An arginine projecting from a loop marks this site on the target, a PDC sensor domain-containing protein from an unclassified Pseudomonas. Beside it lies a patch rich in tyrosine and tryptophan. The binder was a 119-residue nanobody. All structures and binding outcomes here were computed, and none was measured.

Target sequence: GMPSQAEQHLRQFLHRDARIELIYLVDAQGIQVSENLFAADLADQTRESAKGRNWAARPWFQKARDSGRCHITPVYRSAATDAFCFTLSVPVLDERGQTRYVIGVDVRLSALLDQTTDWREALQVPLSRAGRA

Starting nanobody: EVQLQESGGGLVQAGGSLRLSCAASGRLGDDYIVGWFRQAPGKEREFVAEIALSDDSTYYADSVKGRFTISRDNAKNTVYLQMNSLKPEDTAVYYCAAENRYSVLPAYWGQGTQVTVSS

In silico complex, binder last:
């Protein structure tokens, strides 16, 4: 289905960008529709299934969904690396500008020094396919 | 640095009640969320309930809504899970976890406490 195709695209993006620890896809209602996609150097981490988890009450989801713009959290300590990180919430909009999905991206703090990346464009989730589903 | 210790598990008949406790060794801060997960034999660990330390807002998995209540005692650094109307399907090891509200990954886990519900 559409989440599985998006998952494959996000895995390819994750493989090519060493700044990223973790990517996850969430629908407009806040339900996670992908597994947590970990960077290759973190692949052996024990973890629960993340599909079906509801993030509607979390600020990283709400702020991206409601504004239709990317949101960056405060810095926090990563449970995956025990180093500092932050979360980017990247909304995927339909033709009317309404949020269809939110992509969560946990990013290593060192990447903060390179703030030129347009994450919506870089992730390239196809809006036309998401809109037809 | 913060350690979580669960207690209150045991054997109970269907329809009965148990209260689980999760004691934290130190203060977690307002940007943390404490929750409960459970894992039945042969199944993946699944979310049960959570409480935000900033404002005590709560969220529950659909399978436990109306039967389970999560609460906390800030003075004791303890979170509780009151489990009523227990069913055999609730049989699992219950884990306490704490995660930063900006994260999707728990940072701290307890060791788990067994809950067994007999028919």
């Amino acid at each position: 289905g559409m989440p599985s195709q998006a998952e494959q695209h996000l895995r390819q993006f994750l493989h090519r960008d060493a700044r990223i620890e973790l990517i996850y896809l969430v629908d407009a209602q806040g339900i996670q529709v992908s597994e947590n996609l970990f960077a290759a150097d973190l692949a052996d981490q024990t973890r629960e299934s993340a599909k079906g988890r509801n993030w509607a009450a979390r600020p990283w989801f709400q702020k991206a969904r409601d504004s239709g713009r990317c949101h960056i959290t405060p810095v926090y300590r990563s449970a995956a690396t025990d180093a500092f990180c932050f979360t980017l919430s990247v909304p995927v909009l339909d033709e009317r500008g309404q949020t269809r999905y939110v992509i969560g991206v946990d990013v290593r703090l060192s990447a903060l020094l390179d703030q030129t990346t347009d994450w919506r464009e870089a992730l390239q989730v196809p809006l036309s396919r998401a809109g037809r589903a | 640095e913060v350690q979580l210790q669960e207690s209150g598990g045991g054997l109970v008949q269907a329809g009965g009640s148990l209260r689980l406790s999760c004691a934290a060794s130190g203060r977690l801060g307002d940007d943390y969320i404490v929750g409960w997960f459970r894992q039945a034999p042969g199944k993946e660990r699944e979310f049960v309930a959570e409480i935000a330390l900033s404002d005590d807002s709560t969220y529950y998995a659909d399978s436990v809504k109306g039967r389970f209540t999560i609460s906390r005692d800030n003075a004791k650094n303890t979170v509780y899970l009151q489990m009523n109307s227990l069913k055999p399907e609730d049989t699992a090891v219950y884990y306490c976890a704490a995660e930063n509200r900006y994260s999707v990954l728990p940072a701290y886990w307890g060791q788990g406490t067994q809950v067994t519900v007999s028919s």

That arginine, target R58, began in salt bridges with binder E50 and E99, while binder residues 100 to 105 of CDR3 lay across the neighbouring aromatic patch. Numbering is sequential along each chain, not by an antibody scheme. All edits were in the binder, each made on the best design so far, which I call the baseline.

## Mutant 1: N100->Y + V104->T

In CDR3, N100 rested against target Y76, and V104 sat among target Y24, W55 and W60. According to the prediction, the pair made the binder worse at holding the target, and it was dropped. Both new side chains kept the old partners. Threonine is shaped like valine, but burying its hydroxyl among aromatic rings may have been costly.

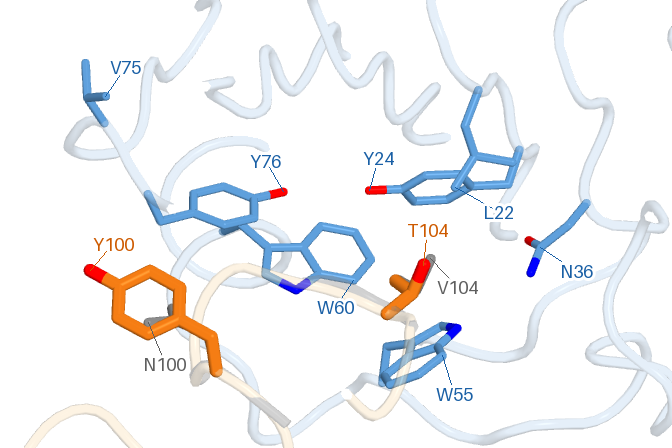
N100->Y + V104->T near target Y24, W55, W60 and Y76, with old side chains gray, new ones orange and target residues blue. The close-ups each come from a single predicted structure, whose polar contacts are dashed; the discussion ignores those that don't recur across predictions.

## Mutant 2: N100->F + V104->T

The same two residues were edited, N100 on target Y76 and V104 in the aromatic cluster. This mutant was also predicted to bind less potently than the baseline. F100 left Y76 and only grazed target R58 and R77, while T104 stayed in place. The shared threonine was the natural suspect, though it was never tested alone.

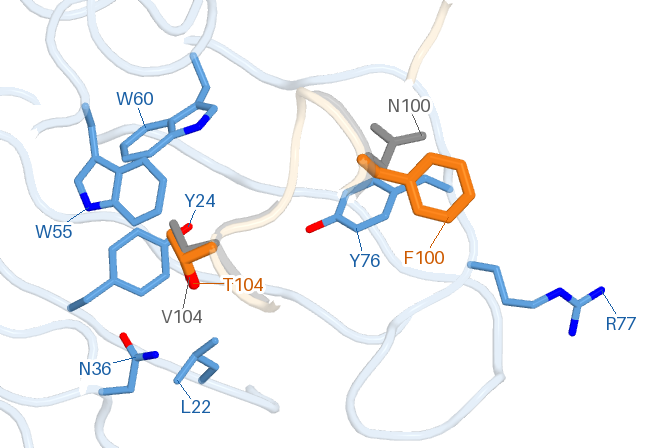
N100->F + V104->T with target Y24, W55, W60, Y76 and R77.

## Mutant 3: Y59->K + V104->L

Y59, in CDR2, packed against target N54 and hydrogen-bonded to it, while V104 occupied the aromatic cluster. The predicted call was reduced binding. K59 found no stable partner, and the pose shifted. L104 left target W55 and reached target L22, T87 and residues 104 to 106, while the salt bridge from binder E50 to target R58 disappeared. Leucine may have been too long for the original seat, although the lysine could also have contributed.

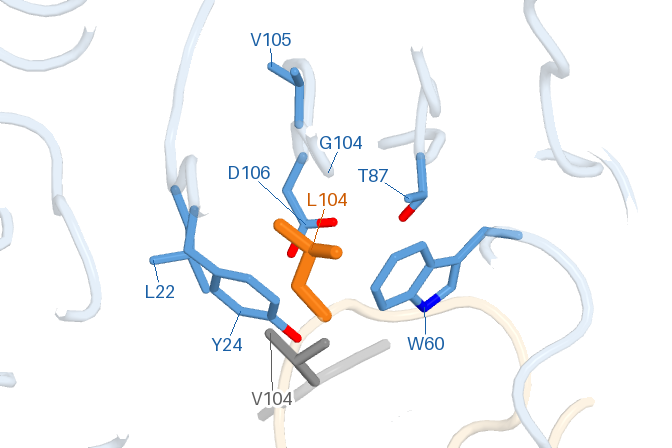
V104->L with target L22, Y24, W60, T87, G104, V105 and D106.

## Mutant 4: Y59->L + N100->F

Y59 had its hydrogen bond to target N54, and N100 leaned on target Y76. In the model, the binder held the target about as well as before, so the baseline stayed. L59 still touched N54 without the hydrogen bond, and F100 lay on Y76. Phenylalanine thus seemed tolerable at 100, which strengthened the case against T104 in the first two mutants.

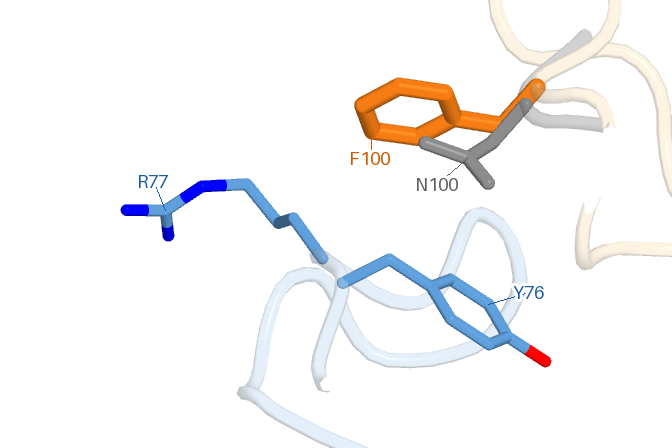
N100->F beside target Y76 and R77.

## Mutant 5: S103->L

S103, in the middle of CDR3, packed against target Y76 and made a backbone hydrogen bond to target R58. Leucine there left the binder far less potent in the prediction. No reliable pose emerged, so there were no new contacts to read. My inference is that the space beside Y76 had little room for a larger side chain.

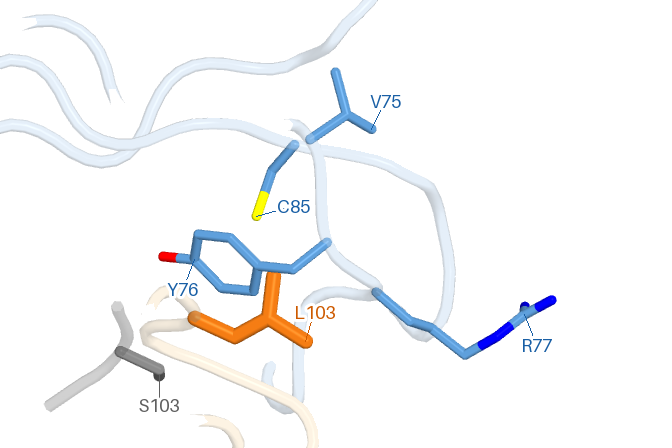
S103->L laid onto the earlier design's pose, with target V75, Y76, R77 and C85.

## Mutant 6: I33->V + R101->I

I33, in CDR1, lay against target R58, while R101 in CDR3 only brushed target R58, P59 and W60. The predicted call was enhanced binding, and this became the baseline. V33 eased away from R58, and I101 made a backbone hydrogen bond to it and packed on P59. Removing a positive charge beside the target's arginine plausibly helped, but the two edits were not separated.

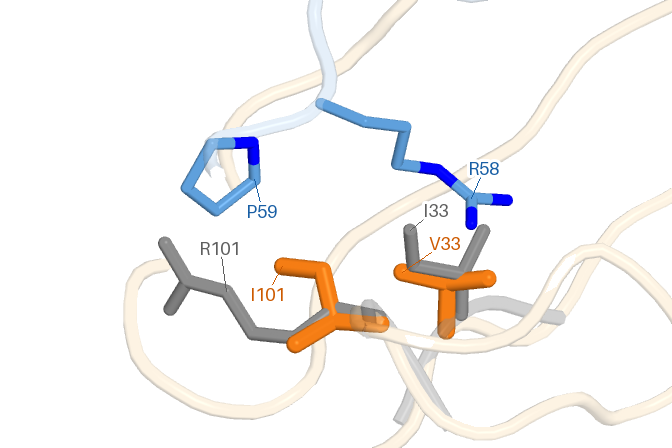
I33->V + R101->I with target R58 and P59.

## Mutant 7: E99->Q

E99, in CDR3, formed salt bridges with target R53 and R58. According to the prediction, glutamine made the binder better at holding the target, and it was carried forward.

Q99 made only glancing contact with target R53, W55 and R58. Binder Y102 gained a backbone hydrogen bond to target Y76, while binder F37 lost touch with R53. A salt bridge must repay the cost of stripping water from its charges. Perhaps these did not, or perhaps the neutral residue let CDR3 settle better.

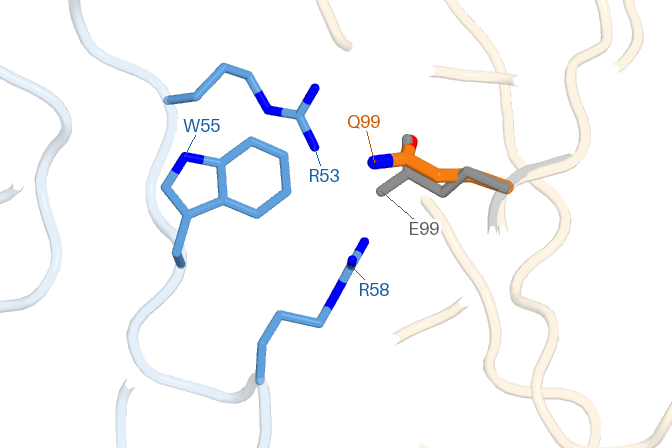
E99->Q with target R53, W55 and R58.

## Mutant 8: I101->E

I101 held target R58 through a backbone hydrogen bond. Glutamate left predicted potency about equal to the baseline's and was not kept. The backbone bond survived, but no salt bridge formed. Binder W109 picked up target E48, while binder Y102 lost its bond to target Y76 and binder L105 left target A79. The main chain seemed to be what this position chiefly contributed.

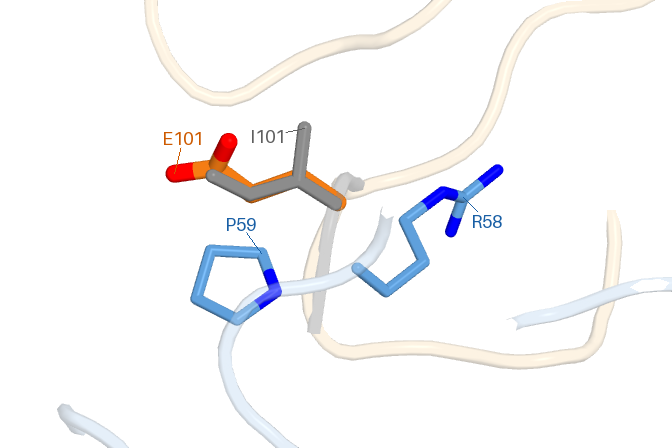
I101->E beside target R58 and P59.

## Mutant 9: S103->P

This edit returned to the serine that touched target Y76 and bonded through its backbone to target R58. The predicted call was sharply reduced binding, with no trustworthy pose. Proline restricts the backbone and adds a ring, so it may have bent CDR3 out of shape or crowded the same tight spot as leucine.

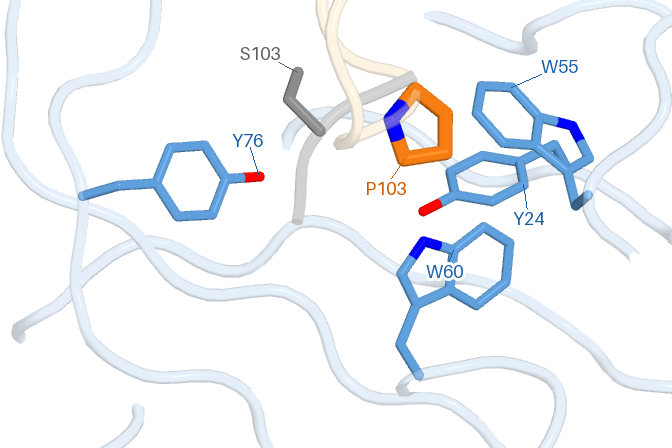
S103->P with target Y24, W55, W60 and Y76.

## Mutant 10: L105->H

L105, further along CDR3, touched target L22, F38 and A79. With histidine, the modelled binder was no better or worse at holding the target, and leucine stayed. H105 lost L22 but lay against target F38, A79 and A80. Binder A107 also reached A79, and binder W109 reached target E48. This spot appeared open enough to accept a polar ring.

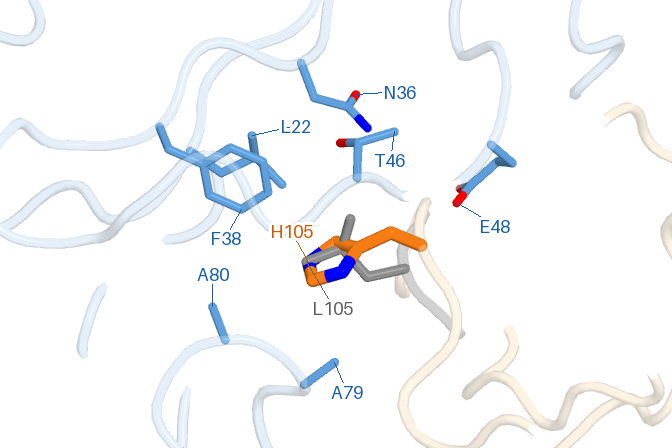
L105->H with target L22, F38, E48, A79 and A80.

## Mutant 11: L105->V

Here the leucine on target L22, F38 and A79 was shortened. Predicted potency again matched the baseline, which was retained. V105 kept only A79, while binder F37 and W109 gained contact with target R53 and E48, respectively. Either these gains compensated, or the leucine's longer reach had been worth little.

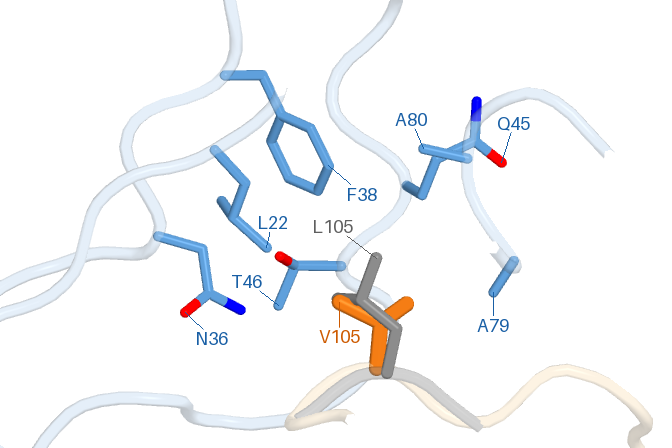
L105->V with target L22, F38, A79 and A80.

## Mutant 12: I101->A + L105->K

I101 supplied a backbone bond to target R58, and L105 covered target L22, F38 and A79. The predicted call was reduced binding, so neither edit was kept. A101 preserved the bond, and K105 retained F38 and A79 while adding a salt bridge to target E48. However, binder Y102 lost its packing on target P59 and its bond to target Y76. That loosening may have outweighed the new charge pair, and either edit could have caused it.

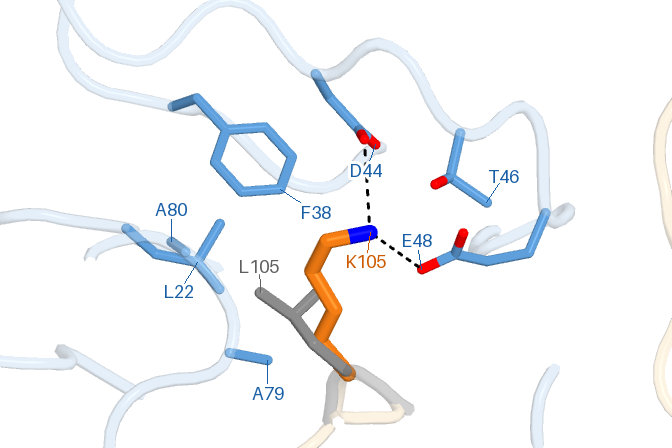
L105->K with target L22, F38, E48, A79 and A80.

## Mutant 13: I101->K

The isoleucine whose backbone bonded to target R58 was changed on its own. According to the prediction, lysine made the binder worse at holding the target, and it was discarded. K101 lost the bond and merely skimmed target R58, P59 and W60, as the original arginine had. Binder Y102 also lost its bond to target Y76. Since glutamate was tolerated here, repulsion from R58 was the likely cause.

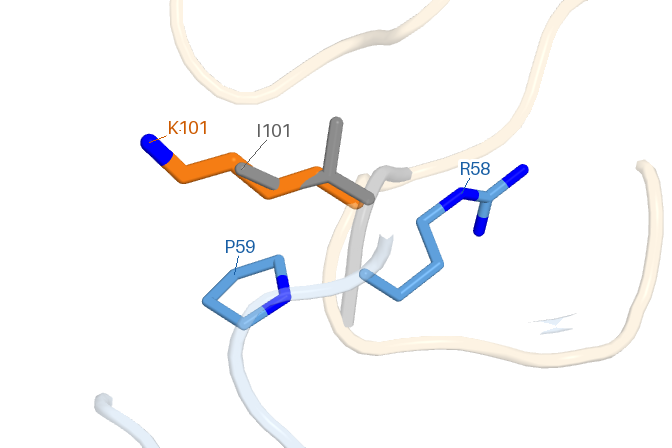
I101->K beside target R58 and P59.

## Mutant 14: Y59->V + A107->S

Y59 still packed and hydrogen-bonded at target N54, and A107, late in CDR3, hardly reached target A79. The pair made the binder more potent in the prediction and became the baseline. V59 had only faint contact with N54, as did S107 with target R77 and A79. The contacts did not explain the gain, though the bond to N54 was evidently dispensable.

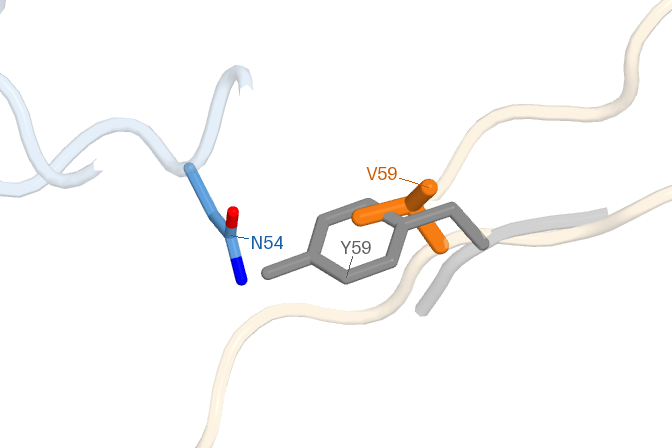
Y59->V beside target N54.

## Mutant 15: S103->I + P106->G

S103 sat against target Y76 with its backbone bonded to target R58, while P106 in CDR3 lightly touched target E48 and A79. The predicted call was greatly reduced binding, and the baseline stood.

I103 kept both of serine's contacts, and G106 grazed A79. Binder V59 and Q99 gained contacts, but binder N100 came off Y76, and the backbone bonds from I101 to R58 and Y102 to Y76 broke. Extra bulk at 103 may have displaced its neighbours, or glycine may have slackened the loop.

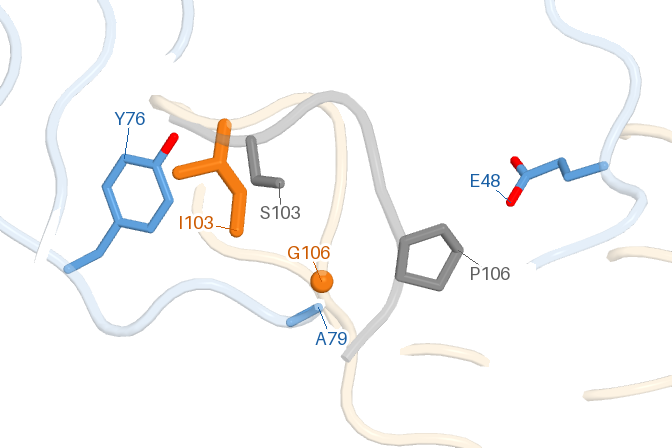
S103->I + P106->G with target E48, Y76 and A79.

## Mutant 16: I101->F + Y102->N

I101 touched target R58 and P59. Its CDR3 neighbour Y102 spread over target P59, T73, P74 and Y76, with backbone bonds to target Y76 and T87. The modelled binder held the target about equally well, and the edits were not adopted. F101 kept the R58 bond, while N102 kept packing on T73 and Y76 and the T87 bond. The tyrosine ring apparently mattered less than its footprint suggested, unless F101 made up for it.

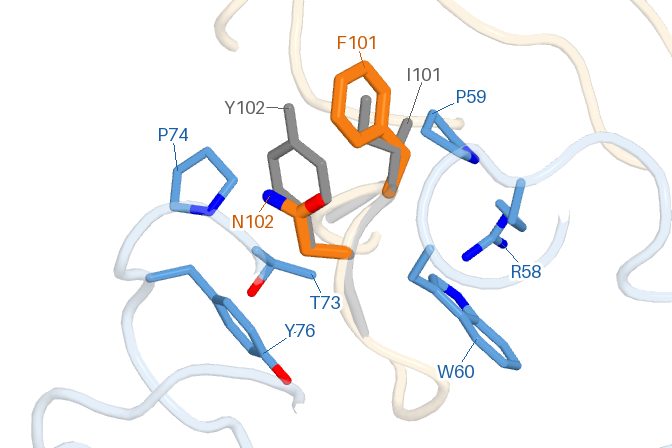
I101->F + Y102->N with target R58, P59, T73, P74 and Y76.

## Mutant 17: Y102->F + V104->W

Y102 had that same broad footprint, and V104 nestled among target Y24, W55 and W60. This mutant was predicted to be far less potent and was dropped. F102 kept all its partners except target P59, and W104 added target L22. Yet binder N100 left target Y76, and binder I101 lost its bond to target R58. The bulky tryptophan probably pushed the loop out of position, though it was not tested alone.

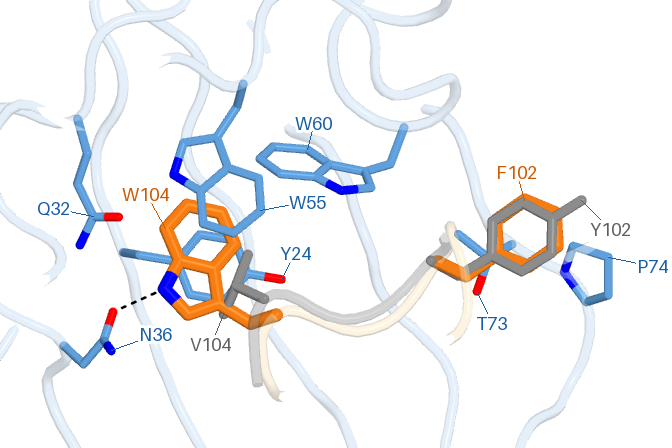
Y102->F + V104->W with target Y24, W55, W60, T73 and P74.

## The final design and the target's preferences

The best design was mutant 14, carrying I33->V + Y59->V + E99->Q + R101->I + A107->S. It had a confidently modelled interface and far better predicted binding than the start.

Final nanobody: EVQLQESGGGLVQAGGSLRLSCAASGRLGDDYVVGWFRQAPGKEREFVAEIALSDDSTVYADSVKGRFTISRDNAKNTVYLQMNSLKPEDTAVYYCAAQNIYSVLPSYWGQGTQVTVSS

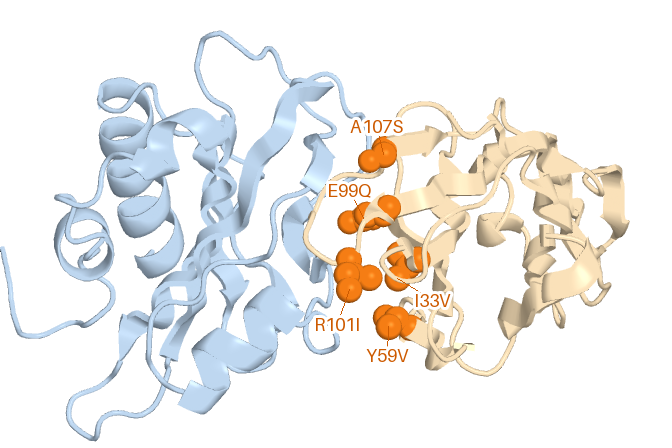
The whole final complex, with the target pale blue, the binder pale orange and the side chains that differ from the start as orange spheres.

CDR3 residues 100 to 105 formed the core of this interface, with backbone hydrogen bonds from 101 and 103 to target R58 and from 102 to target Y76 and T87. Binder E50, never edited, paired with target R53 and R58. Framework residues 37, 44, 45 and 47 added contacts along target E48, S49 and R53.

The predictions favor a small serine at binder position 103 and a compact, nonpolar valine at 104, among target Y24, W55 and W60. Every mutant that changed either fared worse, although 104 was only changed alongside other edits. They also favor glutamine over glutamate at 99, and isoleucine or another residue without positive charge at 101. Positions 59, 100, 102 and 105 looked more forgiving, with leucine, histidine and valine comparable at 105. The things to avoid, by these predictions, are bulk or proline at 103, a larger or polar side chain at 104, and a positive charge at 101 beside target R58.